# Fitting a nanobody to a fibronectin type-III domain

The starting design is a nanobody that rests all three CDR loops against strands and neighbouring loops of its target, a fibronectin type-III domain-containing protein from *Cafeteria roenbergensis*.

Target: MAAASADGAAPPKPDPPLPQNPQEESIDLEWAAVAGATGYIVLVRLFPEPFESAKEHFVLGDACKTTVSPLRPTSTYGFRLVAVRGTARSEPSEECMMDTQAADCTPKERKCAVM

Starting design: QVQLVESGGGLVQAGGSLKVSCAASGRTFSRLTMAWFRQAPGKEREFVSGINYLGETKYADSVKGRFTISRDNTKNTVSLQMDSLKPEDTAVYYCAALYGYRGGSYRESYFSYWGQGTQVTVSS

Residues are numbered sequentially along each chain, not by an antibody scheme. All structures and outcomes here are computed predictions, plausible but untested by experiment.

In the binder's CDR1, Arg27 forms a salt bridge with target Asp15, and Arg31 hydrogen-bonds to the backbone of target Pro16. CDR2 sets Tyr53 against target Leu18. In CDR3, Tyr99 and Tyr101 pair backbone to backbone with target Met97, Tyr110 leans on target Phe47, and Tyr113 hydrogen-bonds to target Glu94.

## Along CDR3

Q: Round 1 tries Y110N in CDR3. What follows when a ring becomes a small amide?

A: The rank is about the same, and the starting design remains the current lead. Tyr110 packs against target Phe47, Thr76 and Met97 and hydrogen-bonds to Thr76, whereas Asn110 only grazes Phe47 and Met97. Binder Tyr101 also loses contacts with target Met97 and Asp99. Why these losses cost so little is unclear.

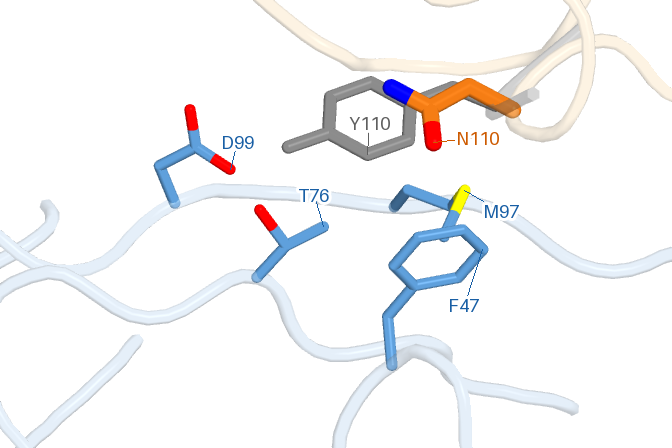
Y110N, with the old side chain gray, the new one orange, and target Phe47, Thr76, Met97 and Asp99 blue. Dashes in these pictures mark polar contacts in a single prediction; the description keeps to bonds found in a majority of the models.

Q: How does R102F, also in CDR3, fare in round 2?

A: It scores level with the current lead and is not kept. Arg102 lies against target Met98, while Phe102 lies against target Met97, and binder Arg31 picks up target Leu18. Trading one methionine for another may be an even exchange.

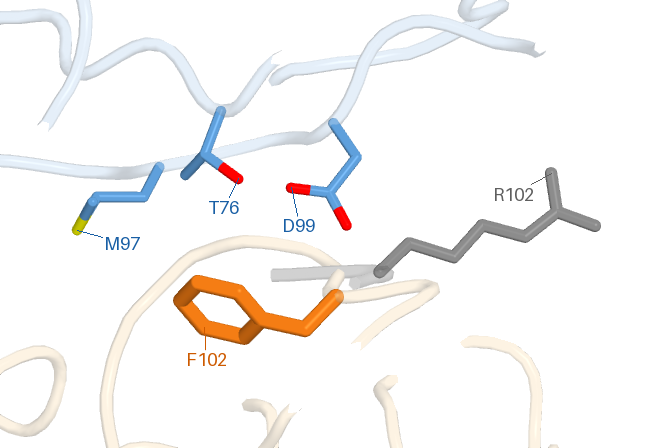
R102F near target Thr76, Met97 and Asp99, with the old binder laid onto the new pose.

Q: Round 3 adds a positive charge late in CDR3 with S112K. What happens?

A: Predicted binding is stronger, and this becomes the current lead. Ser112 has no steady partner, while Lys112 sits near target Arg80, a like charge. Binder Tyr101 also loses its packing on target Met97 and its hydrogen bond to target Asp99. These contacts do not explain the gain.

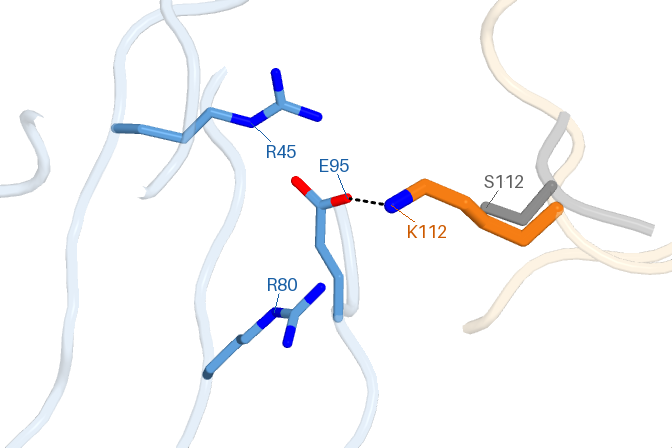
S112K with target Arg45, Arg80 and Glu95.

## Around target Asp15 to Pro19 and Glu94 to Met97

Q: What does a lysine do in CDR2, as Y53K in round 4?

A: The variant ranks far lower and is dropped. Tyr53 covers target Leu18 and hydrogen-bonds to the backbone of target Pro19. With Lys53 the binder cannot be placed reliably, perhaps because a flexible, charged chain suits this nonpolar patch poorly.

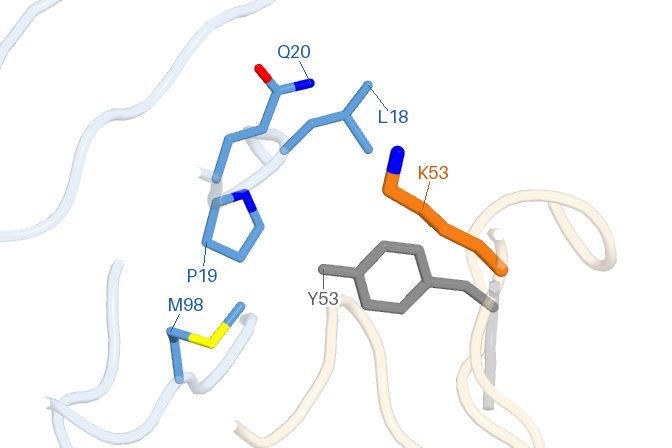
Y53K with target Leu18, Pro19, Gln20 and Met98.

Q: Round 5 makes L98I at the start of CDR3. Does moving a branch matter?

A: It scores far below the current lead. Leu98 rests on target Met97, and the isoleucine variant has no dependable pose. Branching next to the backbone may disturb the loop, though no contact confirms this.

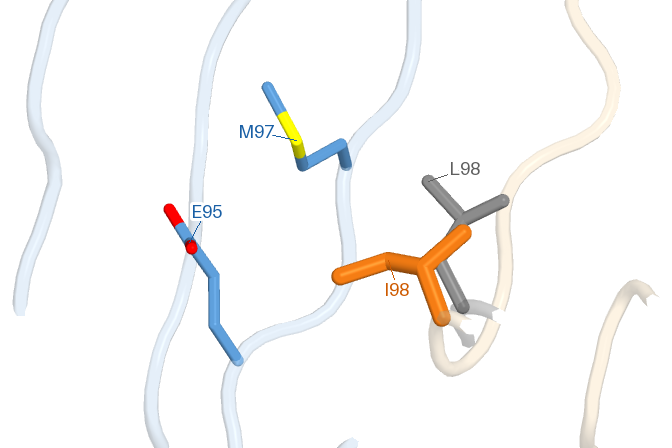
L98I with target Glu95 and Met97.

Q: What comes of R27Y, in CDR1, in round 6?

A: This is expected to be a much weaker binder. Tyrosine cannot replace the salt bridge from Arg27 to target Asp15, and the binder's placement becomes uncertain. The charge pair probably anchors CDR1.

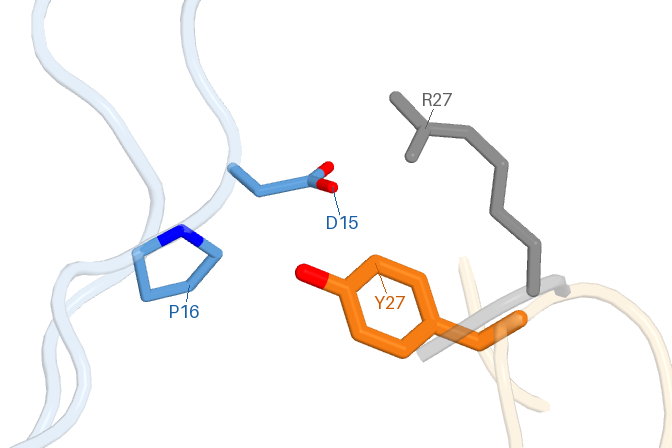
R27Y with target Asp15 and Pro16.

Q: Round 7 tries Y53W. How does CDR2 take a larger aromatic?

A: Predicted binding is far weaker. Trp53 merely brushes target Pro19, without tyrosine's hydrogen bond there or its packing on target Leu18. An aromatic ring alone seems insufficient.

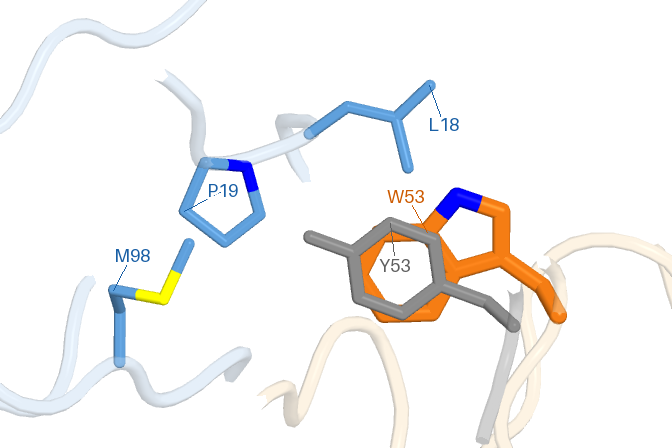
Y53W with target Leu18, Pro19 and Met98.

Q: And an acid there, Y53E, in round 8?

A: It ranks far lower too. Glu53 hardly reaches target Leu18, although binder Tyr101 regains its hydrogen bond to target Asp99. Together, the three replacements suggest that this patch favors tyrosine's particular size and shape.

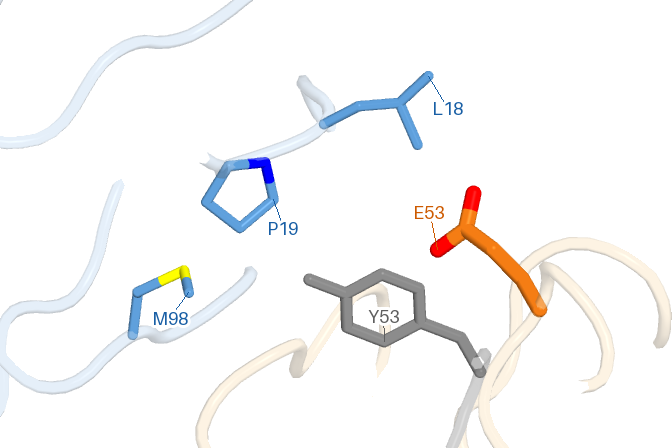
Y53E with target Leu18, Pro19 and Met98.

Q: Round 9 returns to CDR3 with Y99R. Where does it land?

A: It scores far below the current lead, which still carries only S112K. Besides its backbone bond to target Met97, Tyr99 nestles against target Pro16, Glu94 and Cys96. Arginine yields no trustworthy pose, so the ring probably helps seat the loop.

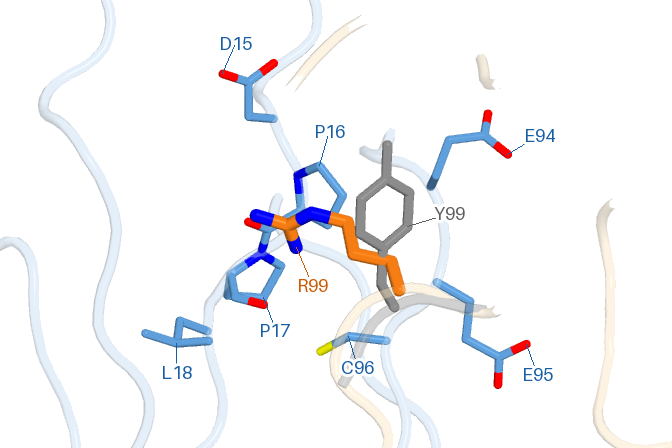
Y99R laid onto the earlier design's pose, with target residues including Pro16, Glu94 and Cys96.

## Beside target Phe47

Q: What does removing a CDR3 hydroxyl, Y110F, do in round 10?

A: The rank hardly moves, and the current lead stays. Phe110 covers target Phe47, Thr76 and Met97 just as tyrosine does, so the hydroxyl looks dispensable. Binder Lys112 also leaves the vicinity of target Arg80.

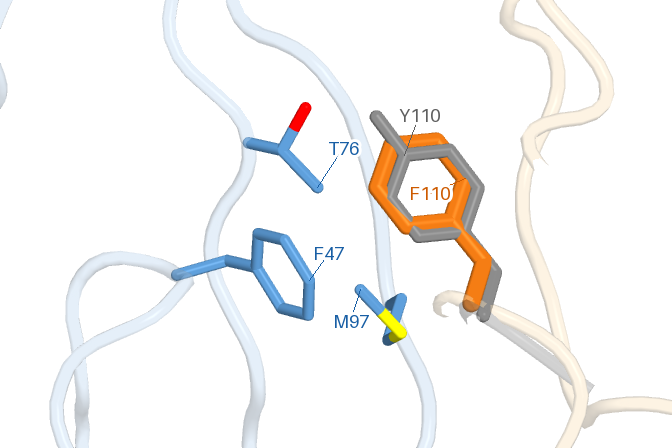
Y110F with target Phe47, Thr76 and Met97.

Q: Round 11 repeats Y110N, now alongside Lys112. What is the result?

A: This time predicted binding is weaker. Asn110 again trades the ring's packing for glancing contact with target Phe47 and Met97. The same edit is neutral in round 1, so the ring's value seems to depend on the rest of the design.

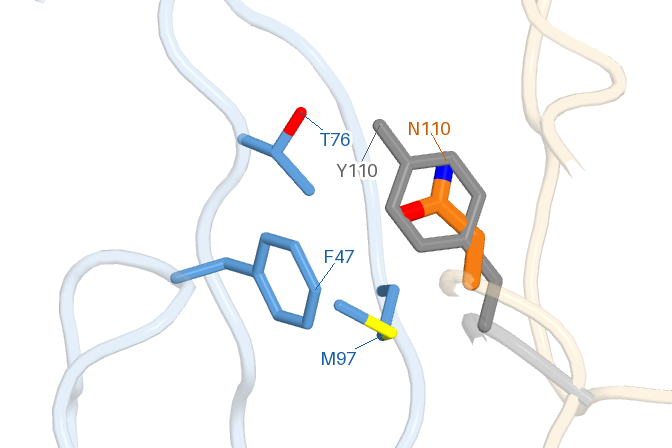
Y110N with target Phe47, Thr76 and Met97.

Q: How do R102T and S109E, both in CDR3, fare together in round 12?

A: The pair ranks higher, and both enter the current lead. Thr102 keeps arginine's contact with target Met98, while Glu109 packs against target Phe47, which serine scarcely reaches. Binder Tyr101 recovers its packing on target Met97 and its hydrogen bond to target Asp99. Glutamate's longer reach may help, but neither edit can be credited alone.

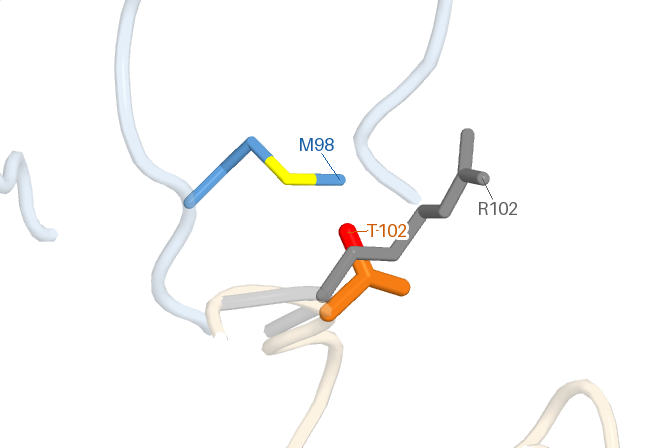
R102T with target Met98.

## CDR3 around target Met97

Q: Round 13 combines Y101S with the reversion E109S. What do two serines do?

A: The design ranks lower and is set aside. Ser101 keeps the backbone bond to target Met97 but loses tyrosine's other contacts with target Met97 and Asp99, and Ser109 lets go of target Phe47. Binder Thr102 and Tyr110 also lose target Met98 and Thr76, respectively. Serine may be too short at either position, or both.

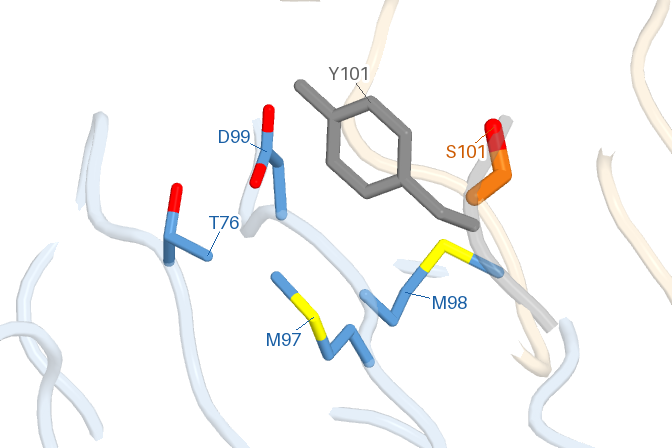
Y101S with target Thr76, Met97, Met98 and Asp99.

Q: What about Y101K alone, in round 14?

A: It is expected to be a stronger binder and becomes the current lead. Lys101 keeps the backbone bond and packing at target Met97, and meets target Asp99 with a salt bridge in place of tyrosine's hydrogen bond. That charge pair plausibly outweighs the losses elsewhere: binder Leu98 and Thr102 come off target Met97 and Met98, and binder Tyr110 loses its hydrogen bond to target Thr76.

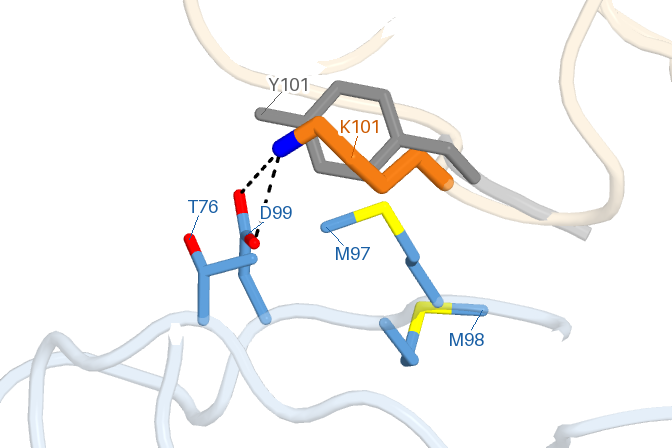
Y101K with target Thr76, Met97, Met98 and Asp99.

Q: Round 15 gives the neighbouring glycine a side chain, G100M. How does that rank?

A: It scores below the current lead. Gly100 only skims target Pro19 and Met97, whereas Met100 presses on target Leu18, Pro19 and Cys96. Binder Lys101 gains packing on target Thr76 and Asp99, but binder Thr28 loses its contact with target Asp15. Added contact need not help: the loop may depend on glycine's small size or flexibility.

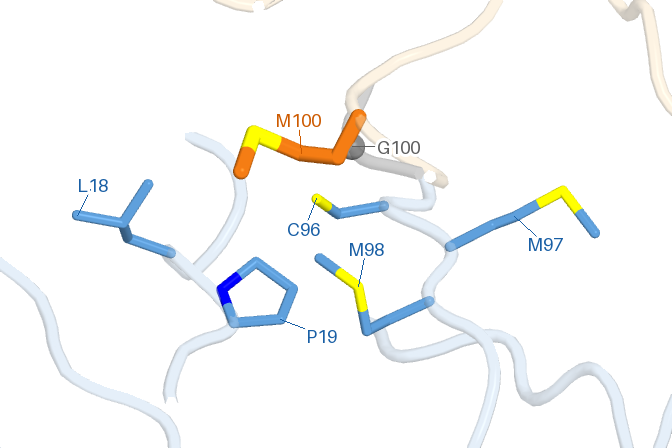
G100M with target Leu18, Pro19, Cys96, Met97 and Met98.

Q: How does Y110F fare on this newer background, in round 16?

A: Predicted binding is essentially unchanged, so Tyr110 stays. Phe110 keeps target Phe47 and Met97 and adds Thr76, while binder Thr28 loses target Asp15. Again the hydroxyl seems to matter little.

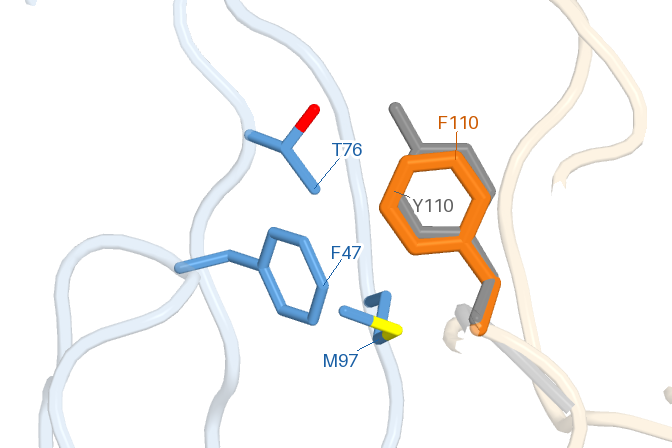
Y110F with target Phe47, Thr76 and Met97.

## The whole interface

The best design is that of round 14, carrying Y101K, R102T, S109E and S112K. It ranks far higher than the start, and its interface is predicted with confidence. In it, binder Lys112 forms a salt bridge with target Glu94.

Final design: QVQLVESGGGLVQAGGSLKVSCAASGRTFSRLTMAWFRQAPGKEREFVSGINYLGETKYADSVKGRFTISRDNTKNTVSLQMDSLKPEDTAVYYCAALYGKTGGSYREEYFKYWGQGTQVTVSS

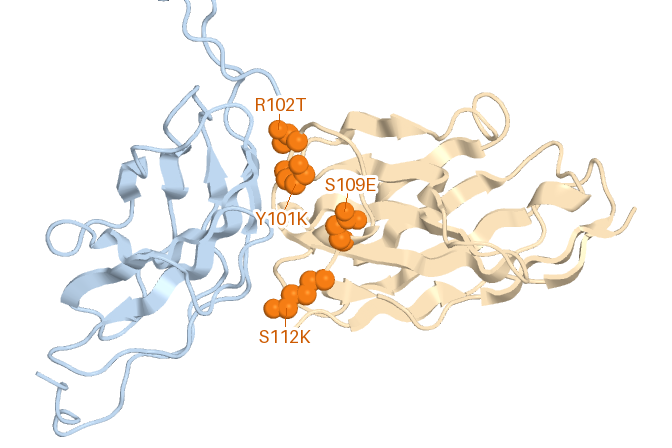
The final complex, with the target pale blue, the binder pale orange, and side chains that differ from the start as orange spheres.

The predictions favor a binder that pairs its CDR3 backbone with target Met97 and answers the surrounding acids with positive charges: Arg27 for target Asp15, Lys101 for target Asp99 and Lys112 for target Glu94. They favor tyrosines at binder positions 53 and 99, over target Leu18 and Pro16. Beside target Phe47, tyrosine and phenylalanine serve equally at binder position 110, and binder Glu109 is favored together with Thr102.

In the binder, the predictions argue against charge or a larger ring at 53, arginine at 99, tyrosine at 27, and serines at both 101 and 109. They also favor keeping Leu98 and Gly100, where even a similar side chain, or one that adds contacts, lowers the rank.